The target was human Cadherin-19 (cadherin domain).

Target sequence: GWVWNQFFVPEEMNTTSHHIGQLRSDLDNGNNSFQYKLLGAGAGSTFIIDERTGDIYAIQKLDREERSLYILRAQVIDIATGRAVEPESEFVIKVSDINDNEPKF

Starting minibinder sequence: SDDEFLDDELLKNFKGKDRKAIKRILRRLLRKAKKKGKLEEFKKVARQLVKKVKDAKLFLNIAQFFLEMIGKDAEKALRLIRTVIRN

The predicted pose of the binder on its target:
């Protein structure tokens, strides 16, 4: 099954260092036999996934006032068979306002 | 030096200070890619990224992310940038 449960991302965070988390099947033994895919609005543009490891990164600044919630879907495919390893899973990335307390410009 | 690759034709969609900043960060990215033995792979994806991303601020943010990622894991960086180009 999928090994994971929730993601929170501060808005206006520097995208160059932001690891969101990891989508991973517990059947993945690290031998690169699986391909992870991220689907939904923001997939591939705001959030990207390492197709071998399931690591997710934010690659743009997030603006909670523009969009506070991303509903995404995850797939993991066995490369050799082309078949899904897990049922497609829906998950949520919620943009938090932790940066609203930044003191100044 | 890889300055022949980073010519005005490649960067024609960016002007002024933006072009200079983009040229500088790409030079840094390609220098790191060369040290990791991935220069030609990253030249190819850099060309595609310049065509894909028209907003200079967005381009600089993406390029900075990959500049840092190459230092950590060049193969992962290459996989991730290809994902950006595809979408």
């Amino acid at each position: 099954g999928w090994v994971w449960n929730q993601f929170f991302v501060p808005e206006e965070m520097n995208t160059t260092s932001h690891h969101i988390g990891q989508l991973r099947s517990d059947l993945d033994n690290g031998n690169n036999s699986f391909q992870y895919k991220l689907l939904g609005a923001g997939a591939g543009s705001t959030f990207i996934i390492d197709e071998r490891t399931g690591d997710i990164y934010a690659i743009q600044k997030l603006d909670r006032e523009e969009r506070s919630l991303y509903i995404l879907r995850a797939q993991v495919i066995d490369i050799a068979t082309g078949r899904a390893v897990e049922p497609e899973s829906e998950f949520v990335i919620k943009v938090s306002d932790i940066n609203d307390n930044e003191p100044k410009f | 030096s890889d300055d022949e690759f980073l010519d005005d034709e490649l960067l024609k969609n960016f002007k002024g200070k933006d072009r200079k900043a983009i040229k500088r960060i790409l030079r840094r990215l390609l220098r790191k890619a060369k040290k990791k033995g991935k220069l030609e792979e990253f030249k190819k994806v850099a060309r595609q990224l310049v065509k894909k991303v028209k907003d200079a601020k967005l381009f600089l943010n993406i390029a900075q992310f990959f500049l840092e990622m190459i230092g950590k894991d060049a193969e992962k960086a290459l996989r991730l940038i290809r994902t950006v180009i595809r979408n």

All structures and changes in binding described here were computed, and none was confirmed by measurement.

## Candidate 1

The predicted effect of Lys76→His + Val84→Leu + Asn87→Ile was weaker binding. In the binder's fifth helix, Lys76 had formed salt bridges with target Asp50 and Asp55, and Val84 had rested on target Ile48. Asn87, at the chain's end, had only grazed the target. The candidate had no reliable pose. Histidine, shorter and mostly uncharged, may have served the aspartates poorly, but its effect was not isolated. The starting design remained the baseline.

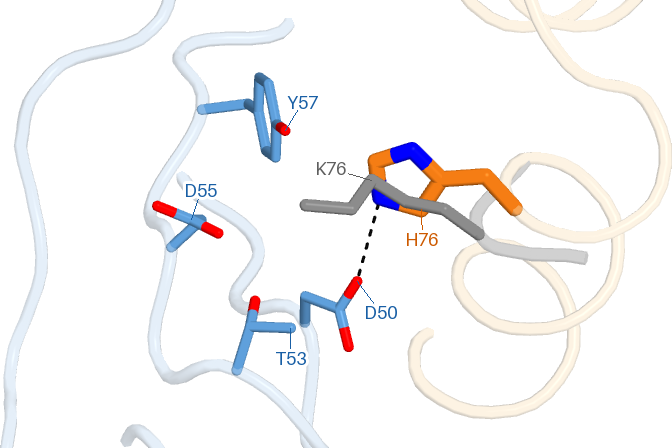
Lys76→His beside target Asp50, Thr53, Asp55 and Tyr57, with the old side chain gray, the new one orange and target residues blue. The close-ups each come from a single predicted structure, whose polar contacts are dashed; some don't hold up in repeat predictions, and the text doesn't count them.

## Candidate 2

Incorporating Glu68→Gln + Val84→Glu reduced predicted affinity. Binder Glu68, in the fourth helix, had hydrogen-bonded to target Thr16. No dependable pose emerged, but placing a charged glutamate against the target's nonpolar Ile48, where Val84 had sat, was a plausible cost.

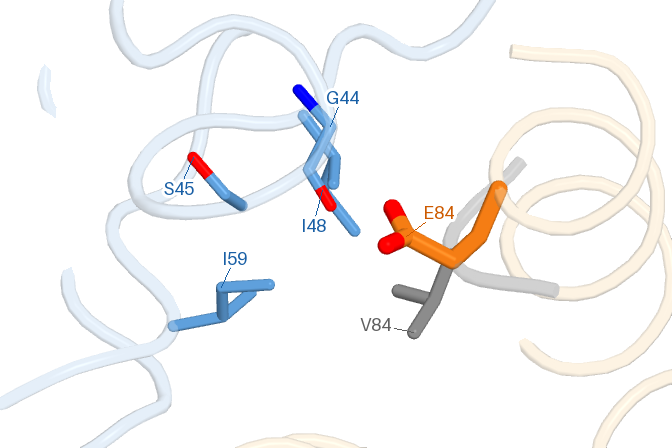
Val84→Glu near target Gly44, Ser45, Ile48 and Ile59.

## Candidate 3

With Gln64→Met + Arg79→Lys + Leu80→Val introduced, the computed verdict was impaired binding. Binder Gln64 had been peripheral, whereas Arg79 had paired with target Asp50 and Leu80 had lain across target Ile48, Asp50 and Tyr57. The placement of the candidate was uncertain. Lysine kept the charge and valine the nonpolar character, but both were shorter and may have lacked reach.

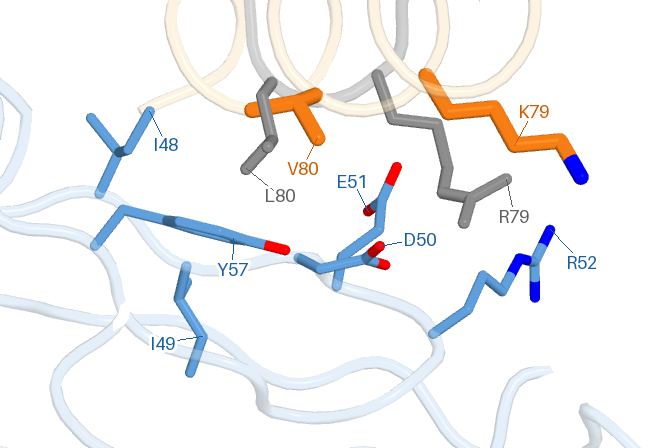
Leu80→Val and Arg79→Lys beside target Ile48, Asp50, Arg52 and Tyr57.

## Candidate 4

Phe65→Tyr + Leu80→Asn appeared to hurt predicted binding. Binder Phe65, in the fourth helix, had nestled against target Thr16, Ile48, Tyr57 and Ile59, sharing much of that patch with Leu80. Both substitutions brought polar groups to a largely hydrophobic surface, which may explain why no convincing complex formed in the model.

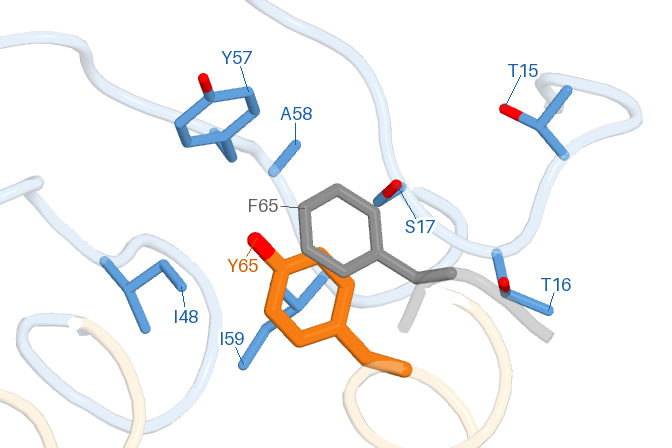
Phe65→Tyr among target Thr16, Ile48, Tyr57 and Ile59.

## Candidate 5

The expected effect of Phe65→Trp alone was weaker binding. The binder no longer docked reliably. Tryptophan is also aromatic, so the result suggested that shape mattered, with the larger ring system fitting poorly against target Ile48, Tyr57 and Ile59.

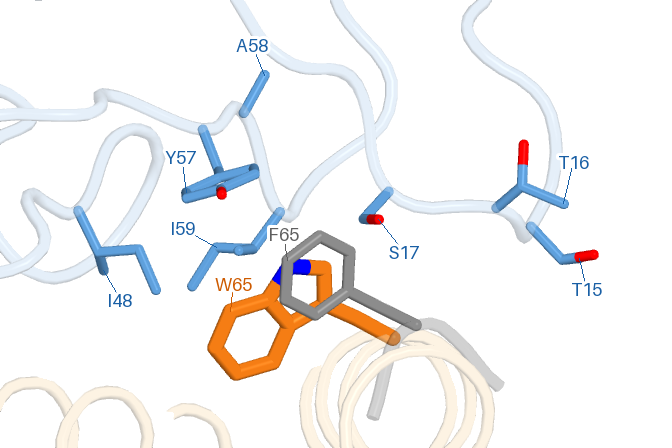
Phe65→Trp among target Thr16, Ile48, Tyr57 and Ile59.

## Candidate 6

Incorporating Leu58→Lys raised predicted affinity greatly. Leu58, early in the binder's fourth helix, had simply leaned on Gln60 in a target loop. Lysine kept that contact and added a hydrogen bond involving the backbone, while binder Asn61 also gained a hydrogen bond to Gln60. This polar spot probably suited lysine, whose long stem can pack while its charged tip stays in water. The candidate became the baseline.

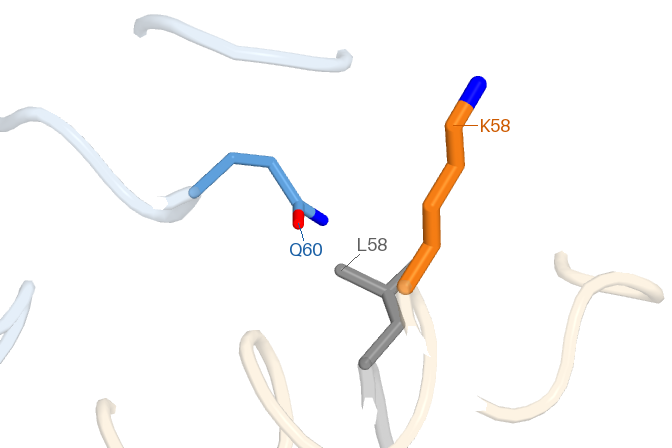
Leu58→Lys beside target Gln60.

## Candidate 7

With Phe65→Leu + Lys72→Ser + Leu80→Trp introduced, the computed verdict was severely impaired binding. Binder Lys72 had made no lasting contact, but Phe65 and Leu80 had both covered target Ile48 and Tyr57. Shrinking one and enlarging the other plausibly spoiled that fit, although there was no trustworthy pose to confirm it.

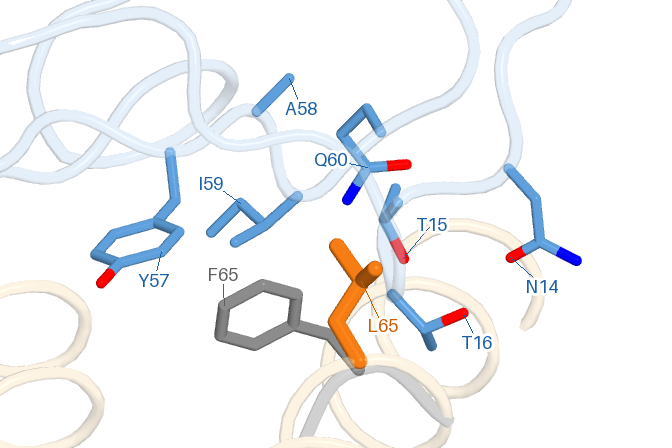
Phe65→Leu, laid onto the earlier design's pose, near target Thr16, Tyr57, Ile59 and Gln60.

## Candidate 8

Gln64→Asn + Glu68→Gly appeared neutral for predicted binding. Glycine gave up the hydrogen bond and packing that binder Glu68 had made with target Thr16, while Asn64 only brushed target Thr15. The Glu68 contact therefore seemed dispensable. The baseline was kept.

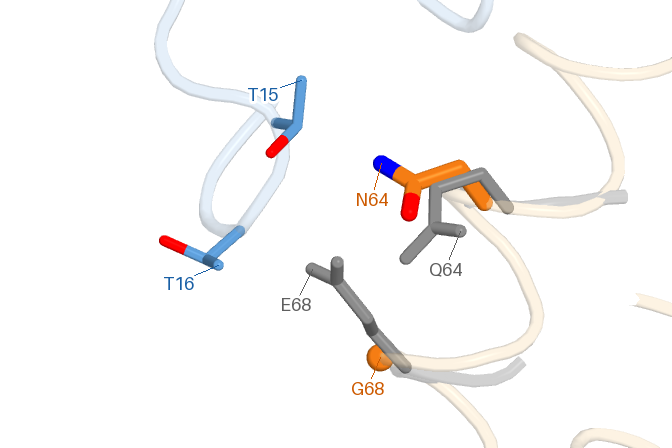
Glu68→Gly and Gln64→Asn near target Thr15 and Thr16.

## Candidate 9

The predicted effect of Ile62→Thr + Thr83→Phe was stronger binding. In the binder's fourth helix, position 62 traded packing on target Ile59 for a hydrogen bond to target Gln60. In the fifth, Thr83 had hardly reached the target, whereas phenylalanine spread across its Leu38, Gly44, Ile48 and Ile49.

Binder Phe66 and Leu80 also gained contact with target Ile48 and Ile49, respectively, and binder Lys76 moved its hydrogen bond from target Tyr57 to Thr53. Both the new polar bond and the wider hydrophobic cover could have helped. The pair was carried into the baseline.

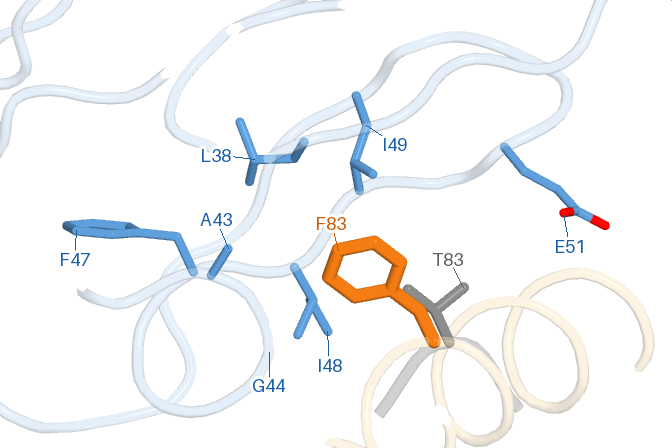
Thr83→Phe among target Leu38, Gly44, Ile48 and Ile49.

## Candidate 10

Incorporating Gln64→Met + Phe83→Met cut predicted affinity sharply. Binder position 64 skimmed target Thr16 both before and after. Met83, however, rested only on target Glu51, abandoning the Leu38, Gly44, Ile48 and Ile49 patch. Losing the broad, rigid ring was the likelier cause, though it was not tested alone.

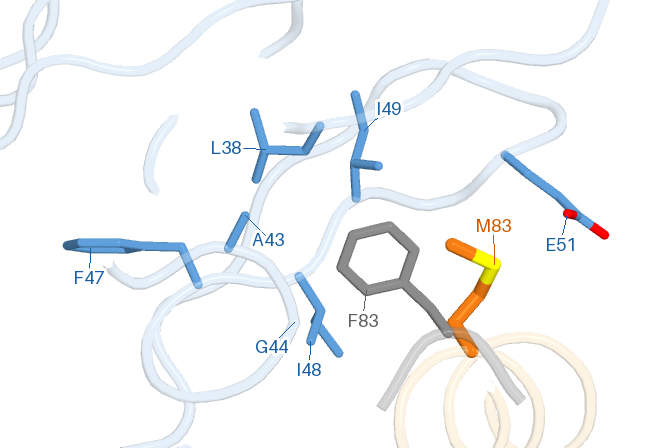
Phe83→Met near target Leu38, Ile48, Ile49 and Glu51.

## Candidate 11

With Gln64→Thr + Arg79→His introduced, the computed verdict was impaired binding. Neither new residue held a contact. Binder Gln64 had offered little, but Arg79 had formed a salt bridge with target Asp50 and lain against target Arg52. Histidine probably lacked the length and charge to replace it.

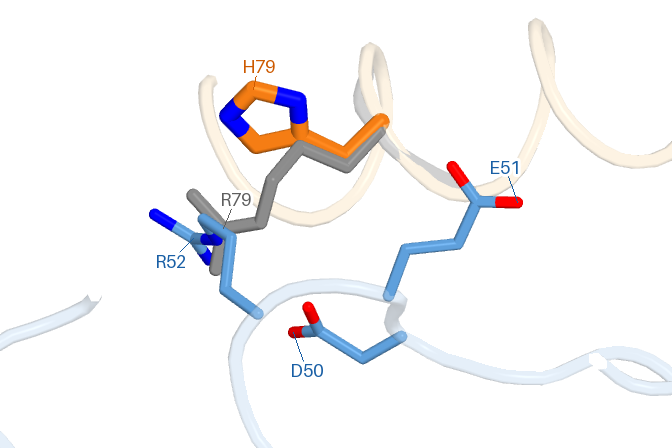
Arg79→His beside target Asp50, Glu51 and Arg52.

## Candidate 12

Phe65→Lys + Met69→Val + Arg86→Met appeared to hurt predicted binding badly. Binder Phe65 and Met69 had both pressed on target Tyr57, while Arg86 had only skirted target Glu51. The model could not place this candidate with confidence. A charge at the hydrophobic Phe65 site was an obvious suspect, and the shorter Val69 may have added to the loss.

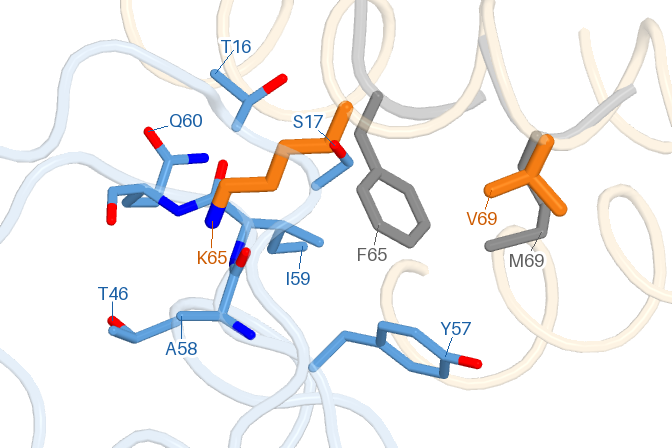
Phe65→Lys and Met69→Val, laid onto the earlier design's pose, near target Ser17, Tyr57 and Ile59.

## Candidate 13

The modelled effect of Gln64→Phe + Phe66→Leu + Arg79→Leu was much weaker binding. On the binder, Phe64 found no partner, Leu66 lost the contact with target Ile48, and Leu79 could not pair with target Asp50. Binder Lys76 also lost its salt bridge to target Asp55. New hydrogen bonds to target His18 and Tyr57 apparently did not make up for the lost charge pairing and packing.

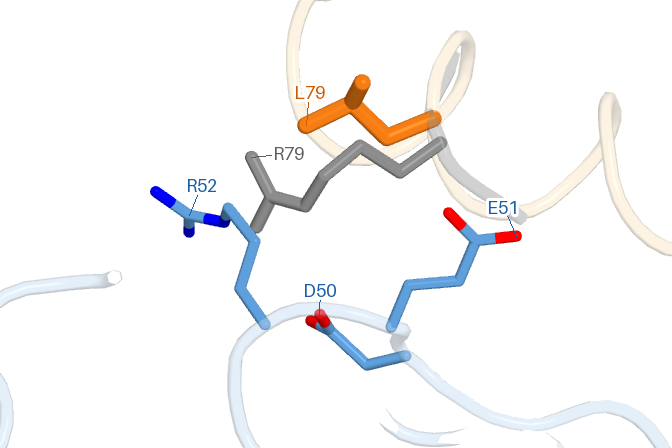
Arg79→Leu beside target Asp50, Glu51 and Arg52.

## Candidate 14

Incorporating Asn61→Thr + Phe83→Leu + Asn87→Ile lowered predicted affinity greatly. Binder Asn61 had hydrogen-bonded to target Thr16 and Gln60, Phe83 had covered the patch around target Leu38, and Asn87 had been marginal. No credible pose remained. Shortening the reach of position 61 or removing the ring at 83 could each have contributed.

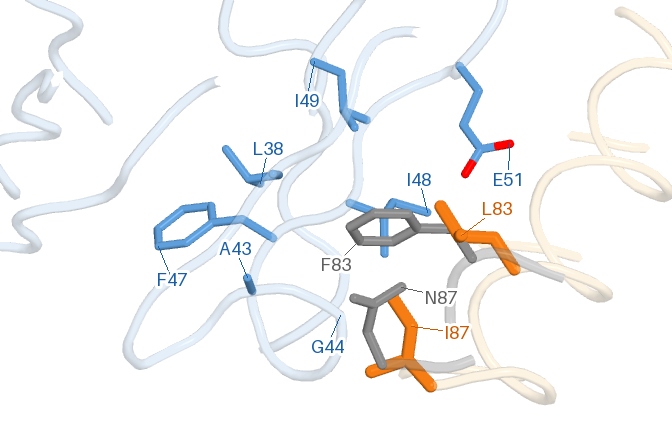
Phe83→Leu and Asn87→Ile near target Leu38, Ala43, Gly44 and Ile48.

## Candidate 15

With Glu68→Ser + Lys76→Tyr introduced, the computed verdict was severely impaired binding. Binder Ser68 lost a hydrogen bond to target Ser17. Tyr76 packed against and hydrogen-bonded to target Asp50 and Tyr57, but the salt bridges to Asp50 and Asp55 were gone. Since position 68 had tolerated glycine earlier, the missing positive charge at 76 was the more probable explanation.

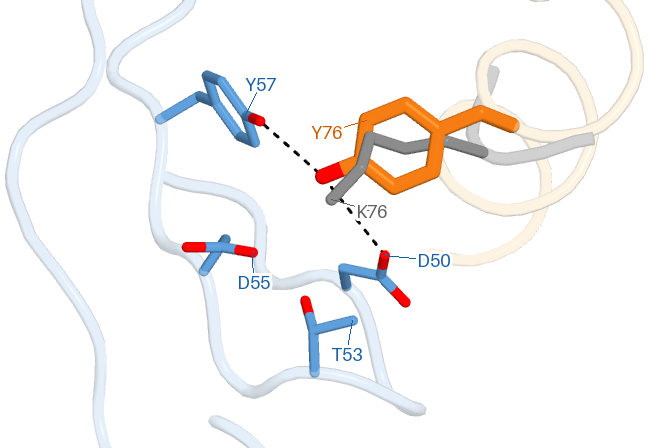
Lys76→Tyr beside target Asp50, Thr53, Asp55 and Tyr57.

## Candidate 16

Leu80→Phe alone appeared to hurt predicted binding substantially. The ring still met target Ile48, Asp50 and Tyr57, but no longer Ile49. Binder Phe66 also came away from target Ile48, and binder Met69 from target Tyr57. The extra bulk seemed to disturb neighboring packing in a space that leucine already filled well.

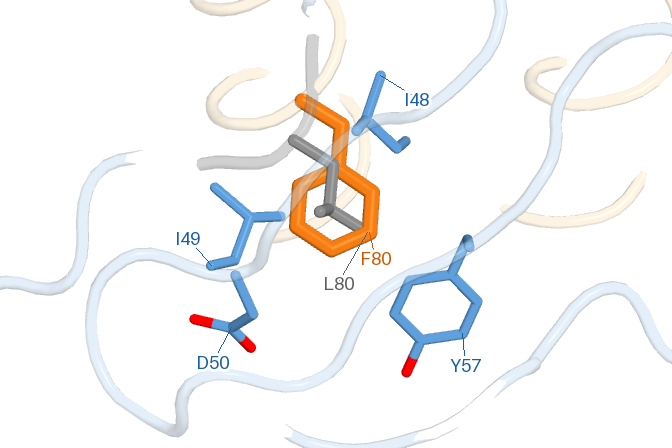
Leu80→Phe against target Ile48, Ile49, Asp50 and Tyr57.

## Candidate 17

The predicted effect of Lys76→Arg was neither stronger nor weaker binding. Arginine preserved the salt bridges to target Asp50 and Asp55 and hydrogen-bonded to target Tyr57 instead of Thr53. Either long, positive side chain seemed to satisfy this acidic site. The baseline kept lysine.

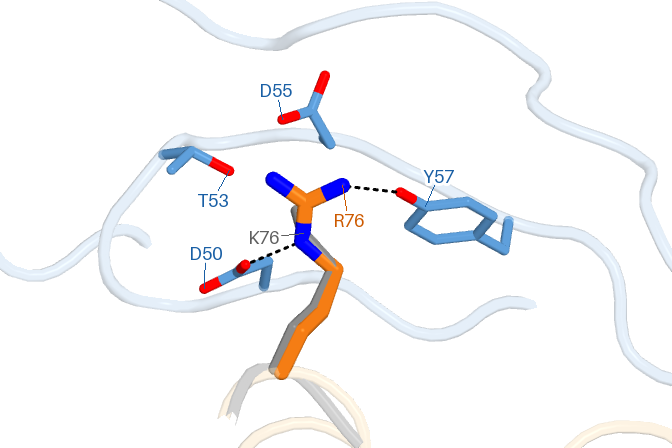
Lys76→Arg beside target Asp50, Thr53, Asp55 and Tyr57.

## Candidate 18

Incorporating Val84→Met left predicted affinity about the same. Binder Val84 had only just reached target Ile48 and Ile59 in this baseline, and the longer methionine settled against both. The added hydrophobic contact brought no clear benefit by itself, and valine was retained.

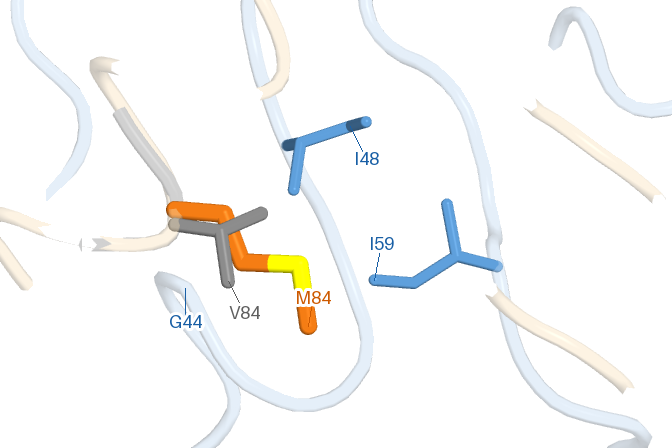
Val84→Met near target Gly44, Ile48 and Ile59.

## Candidate 19

With Leu67→Asn + Lys76→Arg + Val84→Met introduced, the computed verdict was improved binding. Binder Arg76 held target Asp50 and Asp55, and now both hydrogen-bonded to and lay against target Tyr57. Met84 rested on target Ile48 and Ile59, while binder Phe66 lost its contact with Ile48. Position 67, in the fourth helix, made no sustained contact as either residue.

Arg76 and Met84 had each been neutral alone, so the gain may have come from their combination, from an indirect effect of Asn67, or both. The contacts did not settle this. All three substitutions entered the baseline.

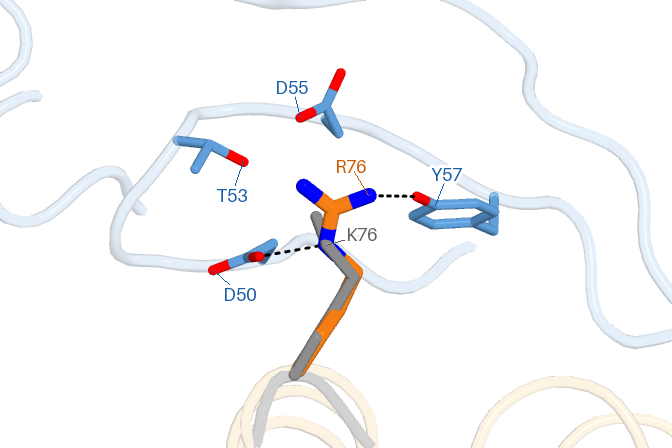
Lys76→Arg with target Asp50, Thr53, Asp55 and Tyr57.

## Best design and what the target favored

Candidate 19 was the best design overall, with a confidently modelled interface and far stronger predicted binding than the start. It carried Leu58→Lys + Ile62→Thr + Leu67→Asn + Lys76→Arg + Thr83→Phe + Val84→Met.

Final sequence: SDDEFLDDELLKNFKGKDRKAIKRILRRLLRKAKKKGKLEEFKKVARQLVKKVKDAKKFLNTAQFFNEMIGKDAERALRLIRFMIRN

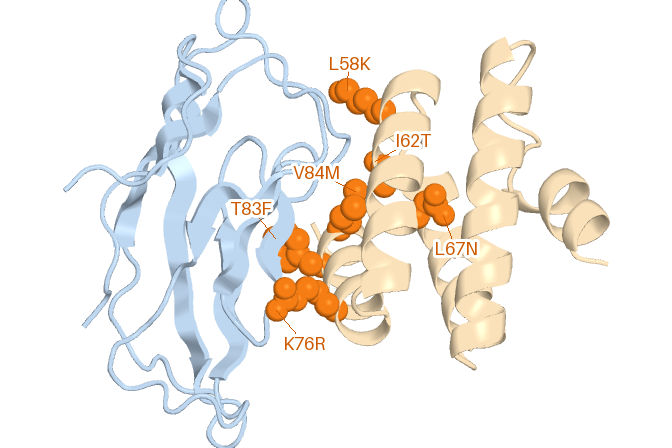
The whole final complex, with the target pale blue, the binder pale orange and side chains that differ from the start shown as orange spheres.

The predictions favored closely fitted hydrophobic side chains over the target's Ile48, Tyr57 and Ile59. Binder Phe65 and Leu80 formed this center, supported by Met69 and Met84. Phenylalanine at binder position 83 extended the cover to target Leu38, Gly44 and Ile49, and candidates with methionine or leucine there fared much worse.

Beside this patch, the predictions favored positive charge facing the target's acidic residues: lysine or arginine at binder position 76 for Asp50 and Asp55, and arginine at 79 for Asp50. Binder Arg86 also paired with target Glu51, though its value was never isolated. At target Gln60, the preferred arrangement was polar, with hydrogen bonds from binder Lys58, Asn61 and Thr62. Lys58 was the only substitution to give a large predicted gain alone. Binder positions 64 and 68 seemed to matter little.

The predictions argued most directly against extra bulk at binder positions 65 and 80. Candidates with several substitutions also suggested avoiding smaller or polar residues at those positions, a negative charge at 84, and any loss of positive charge at 76 or 79.